Designing a minibinder against KdsC

How does a small protein hold on to a surface where nonpolar side chains, exposed backbone and charges of both signs lie side by side? Covering nonpolar groups pays, but any polar group stripped of water along the way needs a new partner. That was the problem posed by this site on 3-deoxy-D-manno-octulosonate 8-phosphate phosphatase KdsC, from an unclassified member of the Acidobacteriota.

The target sequence was: MTDGTILFLPGGGEAKAFHIRDGLGIALARRAGLRVGILSGRTSEVVARRAEELGMSPVAQGLADKVEGFRRILAEEGLAAHEVAFIGDDVNDLAVVREVGLSAAPADAPLEVRAEAYMVTDACGGEGCLREFLEAILRARGDWDLLLNPR

The starting minibinder, 93 residues long, was: MSEEERRNVREVVKSREFKRIVRKVYSNPEIREARATIKVNGNEYMAAVLLRYSERTGEDRPYVLVFKIEPKGRDIRARPDLKFEEVVKEALQ

Folding the sequences together gives this model.
Amino acid sequence: MTDGTILFLPGGGEAKAFHIRDGLGIALARRAGLRVGILSGRTSEVVARRAEELGMSPVAQGLADKVEGFRRILAEEGLAAHEVAFIGDDVNDLAVVREVGLSAAPADAPLEVRAEAYMVTDACGGEGCLREFLEAILRARGDWDLLLNPR
Amino acid sequence: MSEEERRNVREVVKSREFKRIVRKVYSNPEIREARATIKVNGNEYMAAVLLRYSERTGEDRPYVLVFKIEPKGRDIRARPDLKFEEVVKEALQ
């Protein structure tokens, strides 16, 4: 059974949706029992292929209404919003940012998003903000050392 | 998050155990993070204090995360309506 914690990422710009170091962060989170998914208003084949390579799920793209899509996914997965971490990078993410248990915004997000997010990453979107957020979560859970020193 | 859960998380960050990990992190420059398990009203939580250096500001910034411990694993719980700096400042008094 999957761990109840899911991290959703915004879809962002197509070619730069994922920083190179984000892939390791996602892999480490998945080893810790976290699921890492995508919640995007845009559709990108590059993002879809990268998500498949990294074992990401759920992957929801092309959402006209992110919060409606978010709530539908929670219902399908049997999850409560407080079991979700989310990093949002634009104002259309505000409703999700307000509902999740743990929210973040990258340093270059609009002021309104940064003001509502629980954590503002030092890194900008597409420049390692996801890795920064995932690392903070893994360290706080006490999983980081175990991941670096497997049995 | 229910009103009861918000109260419990607030009690976690006011607890003696939480204050101890804040003091541990702030008193020893080699310790950048610490965790404690705290029980509140029959529920078990893990609180973490992380110091992260921000290149943007040139300073260490504290992050406080609280997780509810449940049989299926830890659930994420954000601290409601409190700022990291205020929580840490109170714990250091």

Nothing here was measured: the structures were computer models, and the effects on binding were predicted from them. Each round mutated the working design, meaning the best binder so far, and was compared with it.

1. The series began with p.Leu65Phe/p.Phe67Tyr, in the binder's third strand. Leu65 rested on target Ala140, and Phe67 on target Ala140 and Arg141. Should both be mutated, the prediction ran, recognition would continue about unaltered. Phe65 reached additionally to target Leu102 and Ala136, and Tyr67 hydrogen-bonded to the backbone of target Ile137, while binder Glu33 lost its packing against target Arg139. The patch apparently accommodated the larger side chains without rewarding them, and neither was kept.

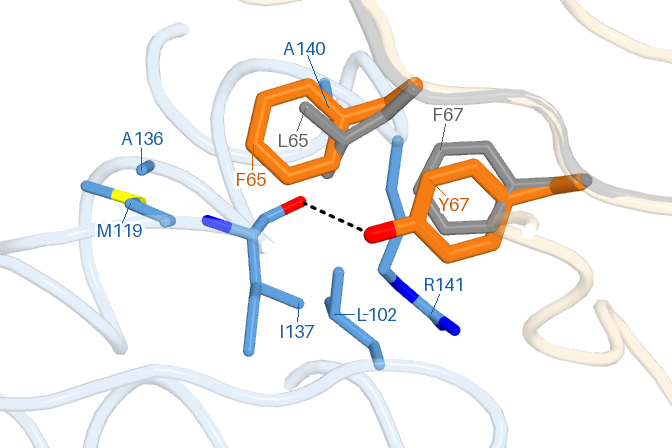
The p.Leu65Phe/p.Phe67Tyr pair, old side chains gray and new ones orange, with target residues including Leu102, Ile137 and Ala140 in blue. Here and below, any dashes link polar atoms that lie close in one sampled model; the text follows the consensus of the predictions, so the two can differ.

2. Next came p.Asp75Leu, in the fourth strand, where the aspartate lay against target Glu83, another negative charge. With leucine in place, the binder was predicted to bind better, and this became the working design. Leu75 only grazed target Thr5, and the binder lost both Lys72's salt bridge to target Glu83 and Arg74's backbone hydrogen bond to target Thr5. With so little new packing, the likely benefit was relief from charge repulsion.

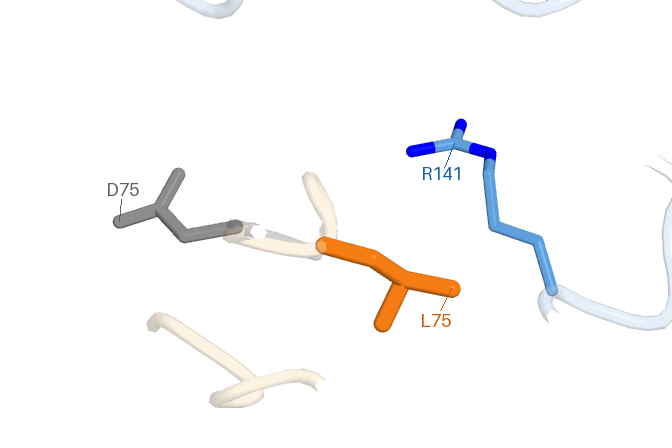
The p.Asp75Leu mutation near target Arg141, with the old binder laid onto the new pose.

3. This round tried p.Arg79Pro/p.Phe84Pro. Arg79, in a loop, brushed target Val100, Gly101 and Tyr118, while Phe84, in the third helix, leaned on that tyrosine. Incorporating the pair was predicted to boost affinity, and both were carried forward. Each proline lay against target Tyr118, and binder Lys83 gained hydrogen bonds to the target backbone at Arg114, Ala115 and Ala117. Proline restricts backbone motion, so the pair may have steadied this stretch in a useful shape, though neither could be credited alone.

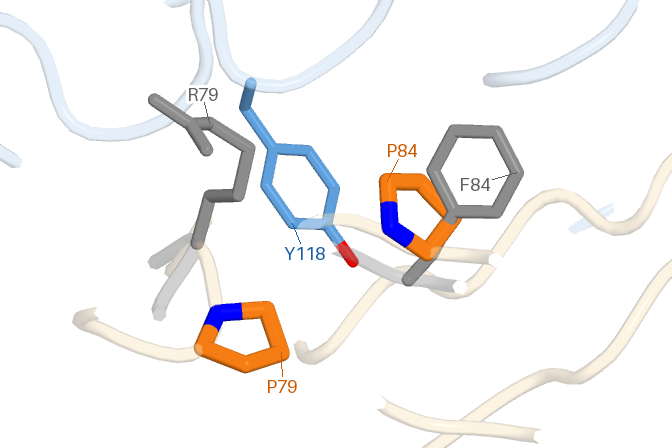
The p.Arg79Pro/p.Phe84Pro pair beside target Tyr118, with the old binder laid onto the new pose.

4. Then came p.Leu50Glu/p.Phe67Tyr. Leu50, in the second strand, covered target Ala136, Arg139 and Ala140, and Phe67 met target Ala140 and Arg141. The modelled interface afterwards was far less stable, and the pair was dropped. No reliable arrangement of the complex emerged. Since Tyr67 had been tolerated in round 1, suspicion fell on the glutamate, whose charge would be costly to bury against alanines.

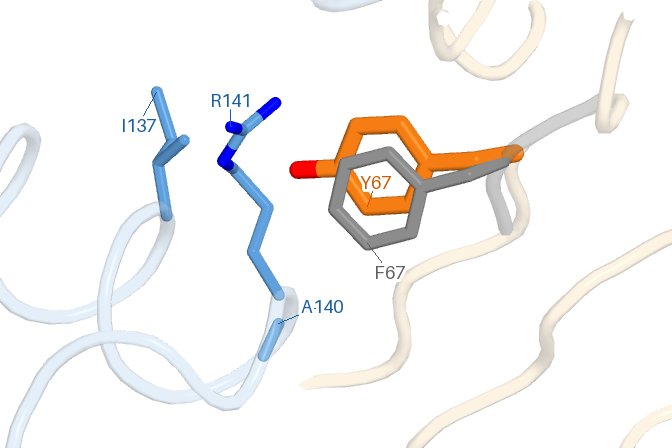
The p.Phe67Tyr mutation near target Ile137, Ala140 and Arg141, with the variant laid onto the earlier design's pose.

5. The mutation p.Arg61Lys changed a third-strand arginine that hydrogen-bonded to the backbone of target Val120 and formed a salt bridge with target Asp122. Should lysine take over, recognition was expected to deteriorate, so arginine stayed. Lys61 kept the hydrogen bond but lost the salt bridge, and binder Tyr63, Leu65 and Lys83 also gave up contacts. Arginine's broad guanidinium group could probably serve both partners in a way that lysine's amine could not.

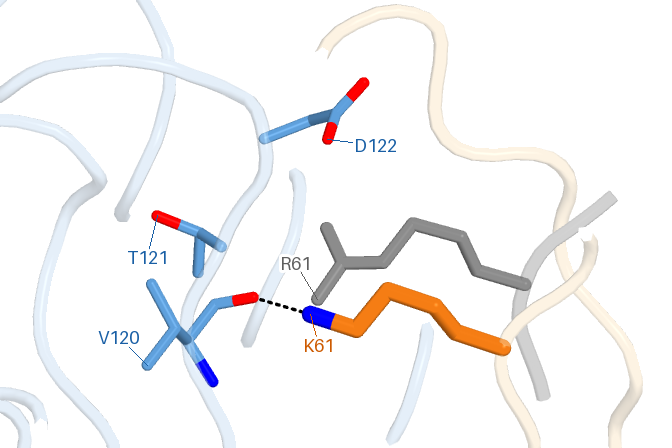
The p.Arg61Lys mutation with target Val120, Thr121 and Asp122.

6. In p.Phe67Ile/p.Ala78Ile, the ring over target Ala140 and Arg141 was replaced along with a loop alanine. Ala78 touched target Leu102 and Tyr118 and shared a backbone-to-backbone hydrogen bond with target Gly101. With both isoleucines in place, predicted binding was worse, and they were set aside. Ile67 retained the ring's partners, but Ile78 kept only target Tyr118. A branched side chain may have crowded the loop away from the target backbone, although losing the ring could also have mattered.

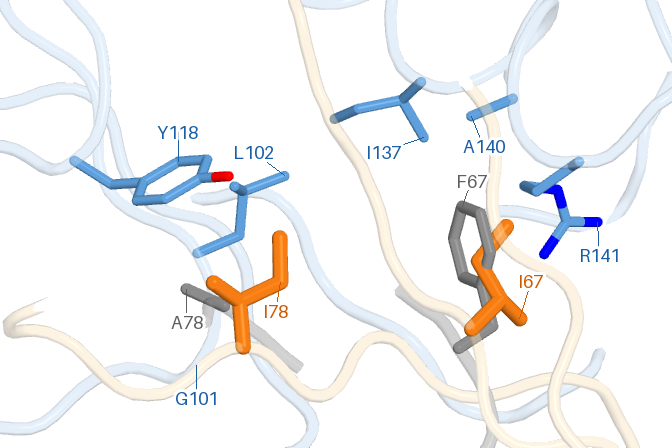
The p.Phe67Ile/p.Ala78Ile pair with target Gly101, Leu102, Tyr118, Ala140 and Arg141.

7. The next pair was p.Arg74Asp/p.Pro84Leu. Arg74, in the fourth strand, skimmed target Asp3 and Thr5, and Pro84 sat on target Tyr118. Incorporating these mutations reduced the computed affinity, and neither was retained. Asp74 found no lasting partner. Leu84 still met the tyrosine, but binder Lys83 lost touch with that ring and its hydrogen bond to target Ala117. Removing the proline may have loosened this segment, or the new acid may have suited its acidic surroundings poorly.

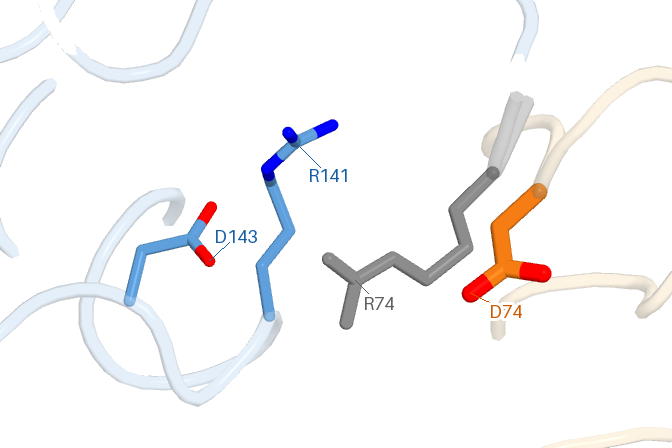
The p.Arg74Asp mutation with target Arg141 and Asp143.

8. In the first strand, p.Arg35Gly removed a side chain that hydrogen-bonded to the backbone of target Arg139 and lay over target Gly142. The resulting interface was predicted to be less stable, so the working design stood. Gly35 made no persistent contact, and binder Leu50 slipped off target Ala136. The cost could have come from the missing contacts, or from glycine's tendency to destabilize a strand.

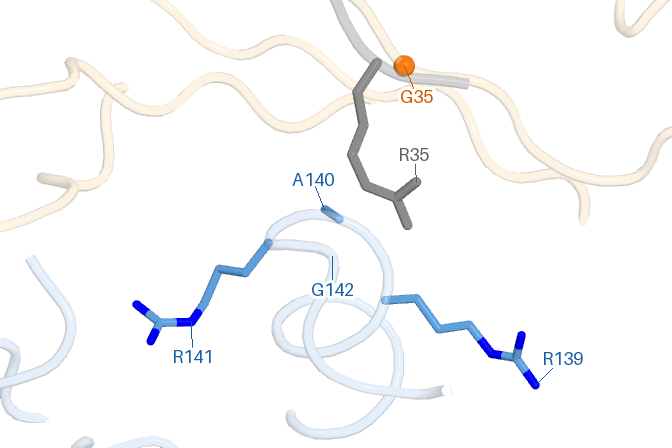
The p.Arg35Gly mutation with target Arg139 through Gly142.

9. The round with p.Leu50Lys/p.Lys72Ala changed the leucine over target Ala136, Arg139 and Ala140, and a loop lysine that scarcely reached target Asp3. Should both be made, the forecast said, recognition would deteriorate sharply, and they went no further. The binder could not be placed with confidence. Lys72 had contributed little contact, so charge at position 50 was again the likelier cause, this time of the opposite sign.

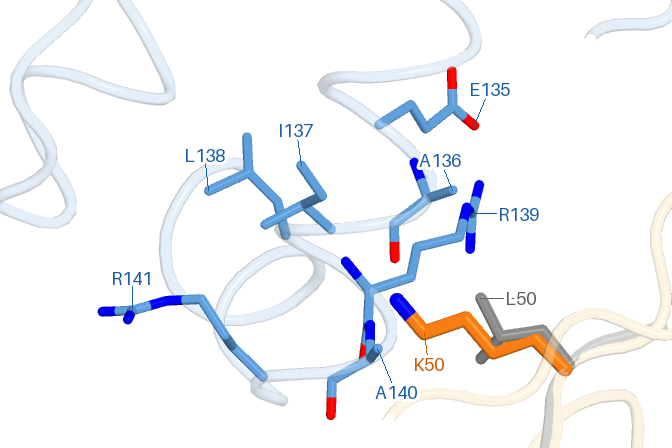
The p.Leu50Lys mutation near target Glu135 through Arg141, with the variant laid onto the earlier design's pose.

10. Both mutations in p.Leu65Lys/p.Glu70Asp fell in the third strand. Leu65 nestled among target Leu102, Ile137 and Ala140, while Glu70 sat near the like charge of target Glu83. With the pair in place, the binder was predicted to bind far worse, and the variant was discarded. There was no trustworthy bound structure to inspect. The acid swap preserved charge, so the more plausible explanation was lysine's charge entering a nonpolar patch.

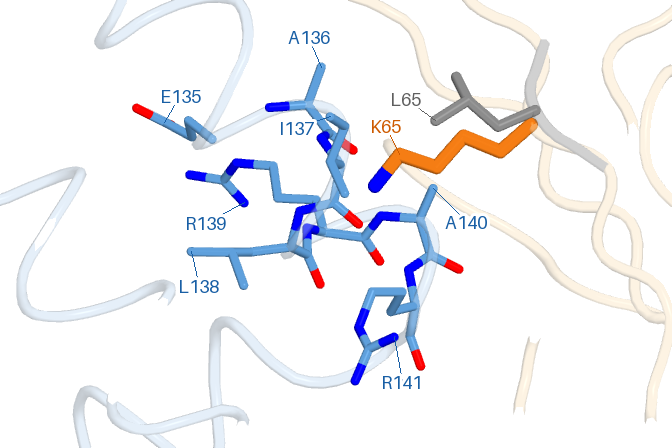
The p.Leu65Lys mutation near target Glu135 through Arg141, with the variant laid onto the earlier design's pose.

11. Next was p.Arg52Lys/p.Arg77Gly. Arg52, in the second strand, formed a salt bridge with target Glu132, and Arg77, in the fourth, held target His82 through packing and hydrogen bonds. Incorporating the pair was expected to reduce affinity, so both arginines remained. Lys52 touched the glutamate without the salt bridge, and Gly77 only brushed target His82, Gly101 and Leu102. New contacts from binder Gly73 and Leu75 apparently did not make up for these losses.

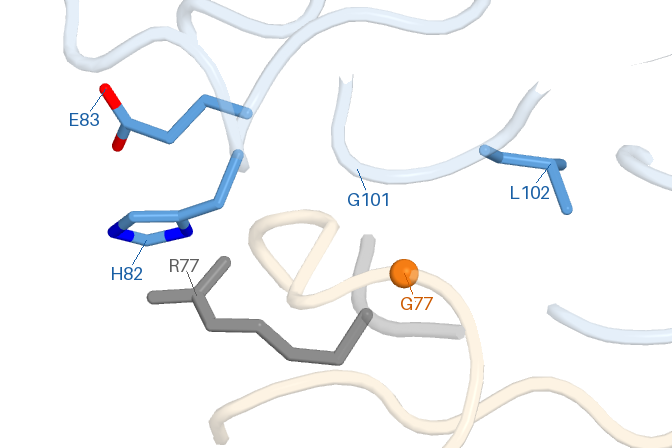
The p.Arg77Gly mutation with target His82, Glu83, Gly101 and Leu102.

12. The pair p.Met46Leu/p.Arg77Pro changed a second-strand methionine lying against target Arg141, and the same arginine on target His82. The interface afterwards was computed to be more stable, and both mutations joined the working design. Leu46 kept the methionine's partner, while Pro77 settled against target Glu83, Gly101 and Leu102, although binder Tyr63, Leu65 and Lys83 lost some packing. A compact, rigid ring plausibly suited this spot, but the leucine's share could not be separated.

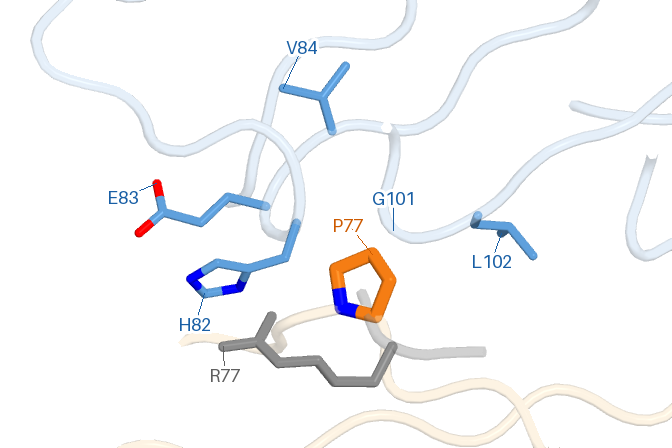
The p.Arg77Pro mutation with target His82, Glu83, Val84, Gly101 and Leu102.

13. Then came p.Tyr63Glu/p.Leu75Phe. Tyr63, in the third strand, touched target Met119 and hydrogen-bonded to target Glu132, and Leu75 by now rested on target Arg141. Should both change, recognition was predicted to stay much the same, so neither was adopted. Phe75 kept the leucine's contact. Glu63 still met the methionine but brought a like charge near target Glu132, and binder Arg61 lost its hydrogen bond and salt bridge. The contacts did not explain why this cost so little.

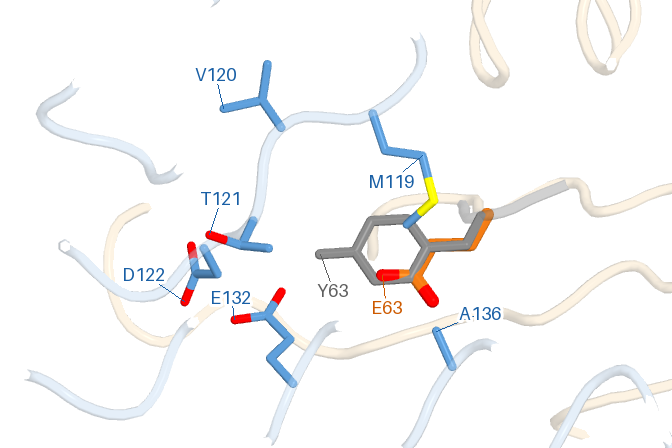
The p.Tyr63Glu mutation with target Met119, Val120, Asp122 and Glu132.

14. In p.Ser54Asn/p.Phe67Val, the second-strand serine had hydrogen-bonded to target Asp122, and the phenylalanine had covered target Ala140 and Arg141. With these mutations in place, modelled binding was far worse, and the working design stood. Asn54 preserved the hydrogen bond, and binder Arg52 and Tyr63 even gained contacts, but Val67 had no steady hold on the target. Valine was probably too short to span the gap that the ring had filled.

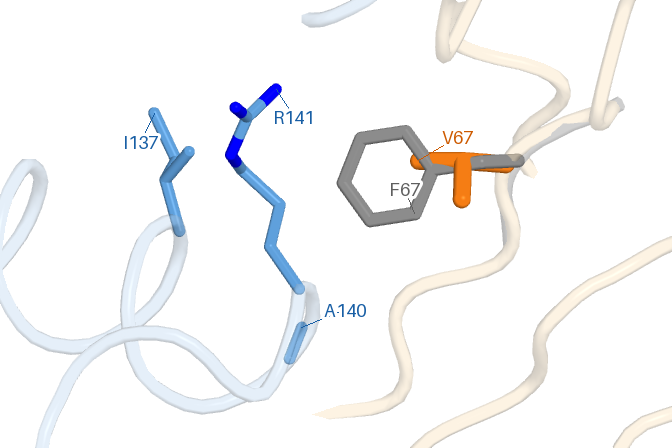
The p.Phe67Val mutation with target Ile137, Ala140 and Arg141.

15. The pair p.Pro77Glu/p.Pro84Asn replaced the proline against target Glu83, Gly101 and Leu102, and the one on target Tyr118. Incorporating it lowered the predicted affinity, so the prolines stayed. Asn84 still met the tyrosine, but Glu77 merely skimmed target His82 and Gly101. Lost packing and added flexibility probably outweighed the contacts that binder Arg35 and Leu50 gained with target Ala140.

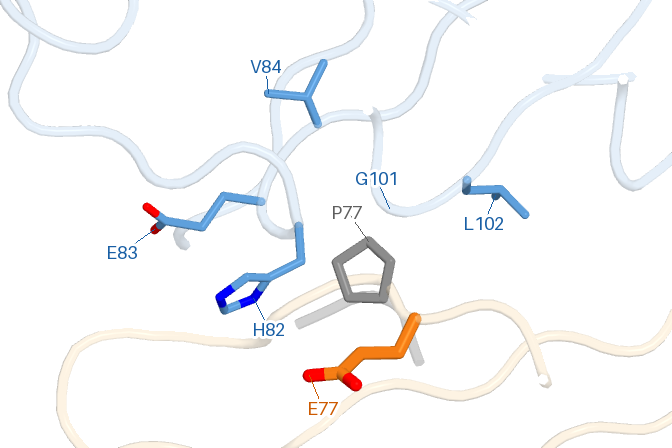
The p.Pro77Glu mutation with target His82, Glu83, Val84, Gly101 and Leu102.

16. This round tried p.Met1His/p.Arg35Asn. The binder's Met1 hardly reached target His82, while Arg35 engaged the target at Arg139 and Gly142. The interface afterwards was predicted to be about as stable as before, and the pair was not taken up. His1 lay against target His82, whereas Asn35 only grazed target Arg139, Ala140 and Gly142. Either the histidine compensated, or the trouble in round 8 owed more to glycine than to losing arginine.

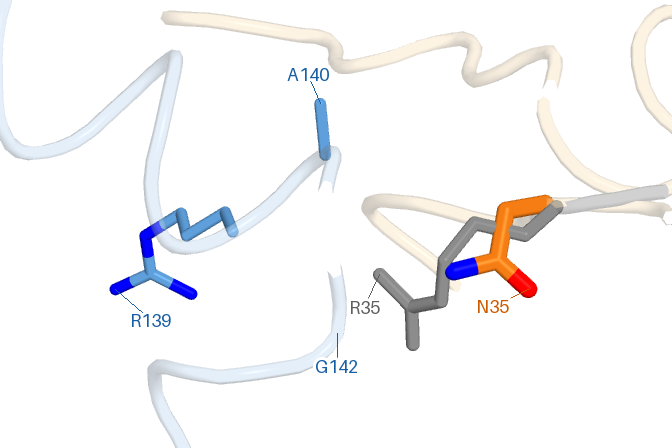
The p.Arg35Asn mutation with target Arg139, Ala140 and Gly142.

The best design overall was the one from round 12, carrying p.Met46Leu/p.Asp75Leu/p.Arg77Pro/p.Arg79Pro/p.Phe84Pro. It ranked far above the start in predicted binding, and its interface was modelled with confidence.

Its sequence was: MSEEERRNVREVVKSREFKRIVRKVYSNPEIREARATIKVNGNEYLAAVLLRYSERTGEDRPYVLVFKIEPKGRLIPAPPDLKPEEVVKEALQ

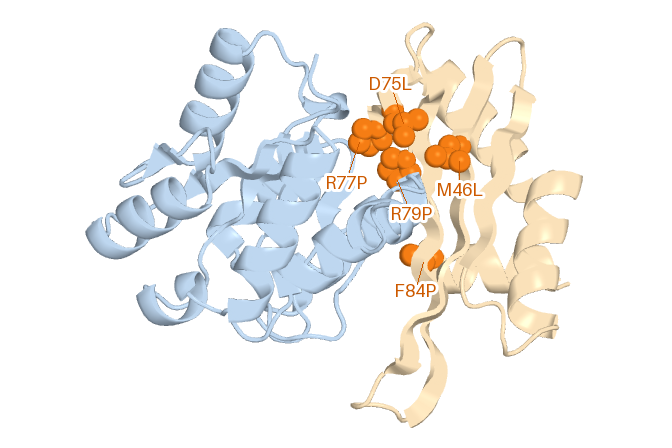
The whole final complex, target pale blue and binder pale orange, with the side chains that differ from the start as orange spheres.

So what did this target want? Above all, the predictions favored nonpolar cover for the target helix from Ala136 to Arg141: leucine at binder position 50, leucine or phenylalanine at 65, and an aromatic ring at 67. Beside that patch, they favored arginine at binder position 61, and probably at 52, to pair with target Asp122 and Glu132. They also preferred a nonpolar residue at binder position 75, and prolines at 77, 79 and 84, along the surface formed by target Gly101, Leu102 and Tyr118, with binder Lys83 bonding to the target backbone nearby.

On the binder, the predictions argued against charge at 50 or 65, a short side chain at 67, an acid at 75, glycine at 35, and possibly bulk at 78. Many of these preferences rested on paired mutations, but together they favored a firm nonpolar face, with charged groups placed where the target offered them a partner.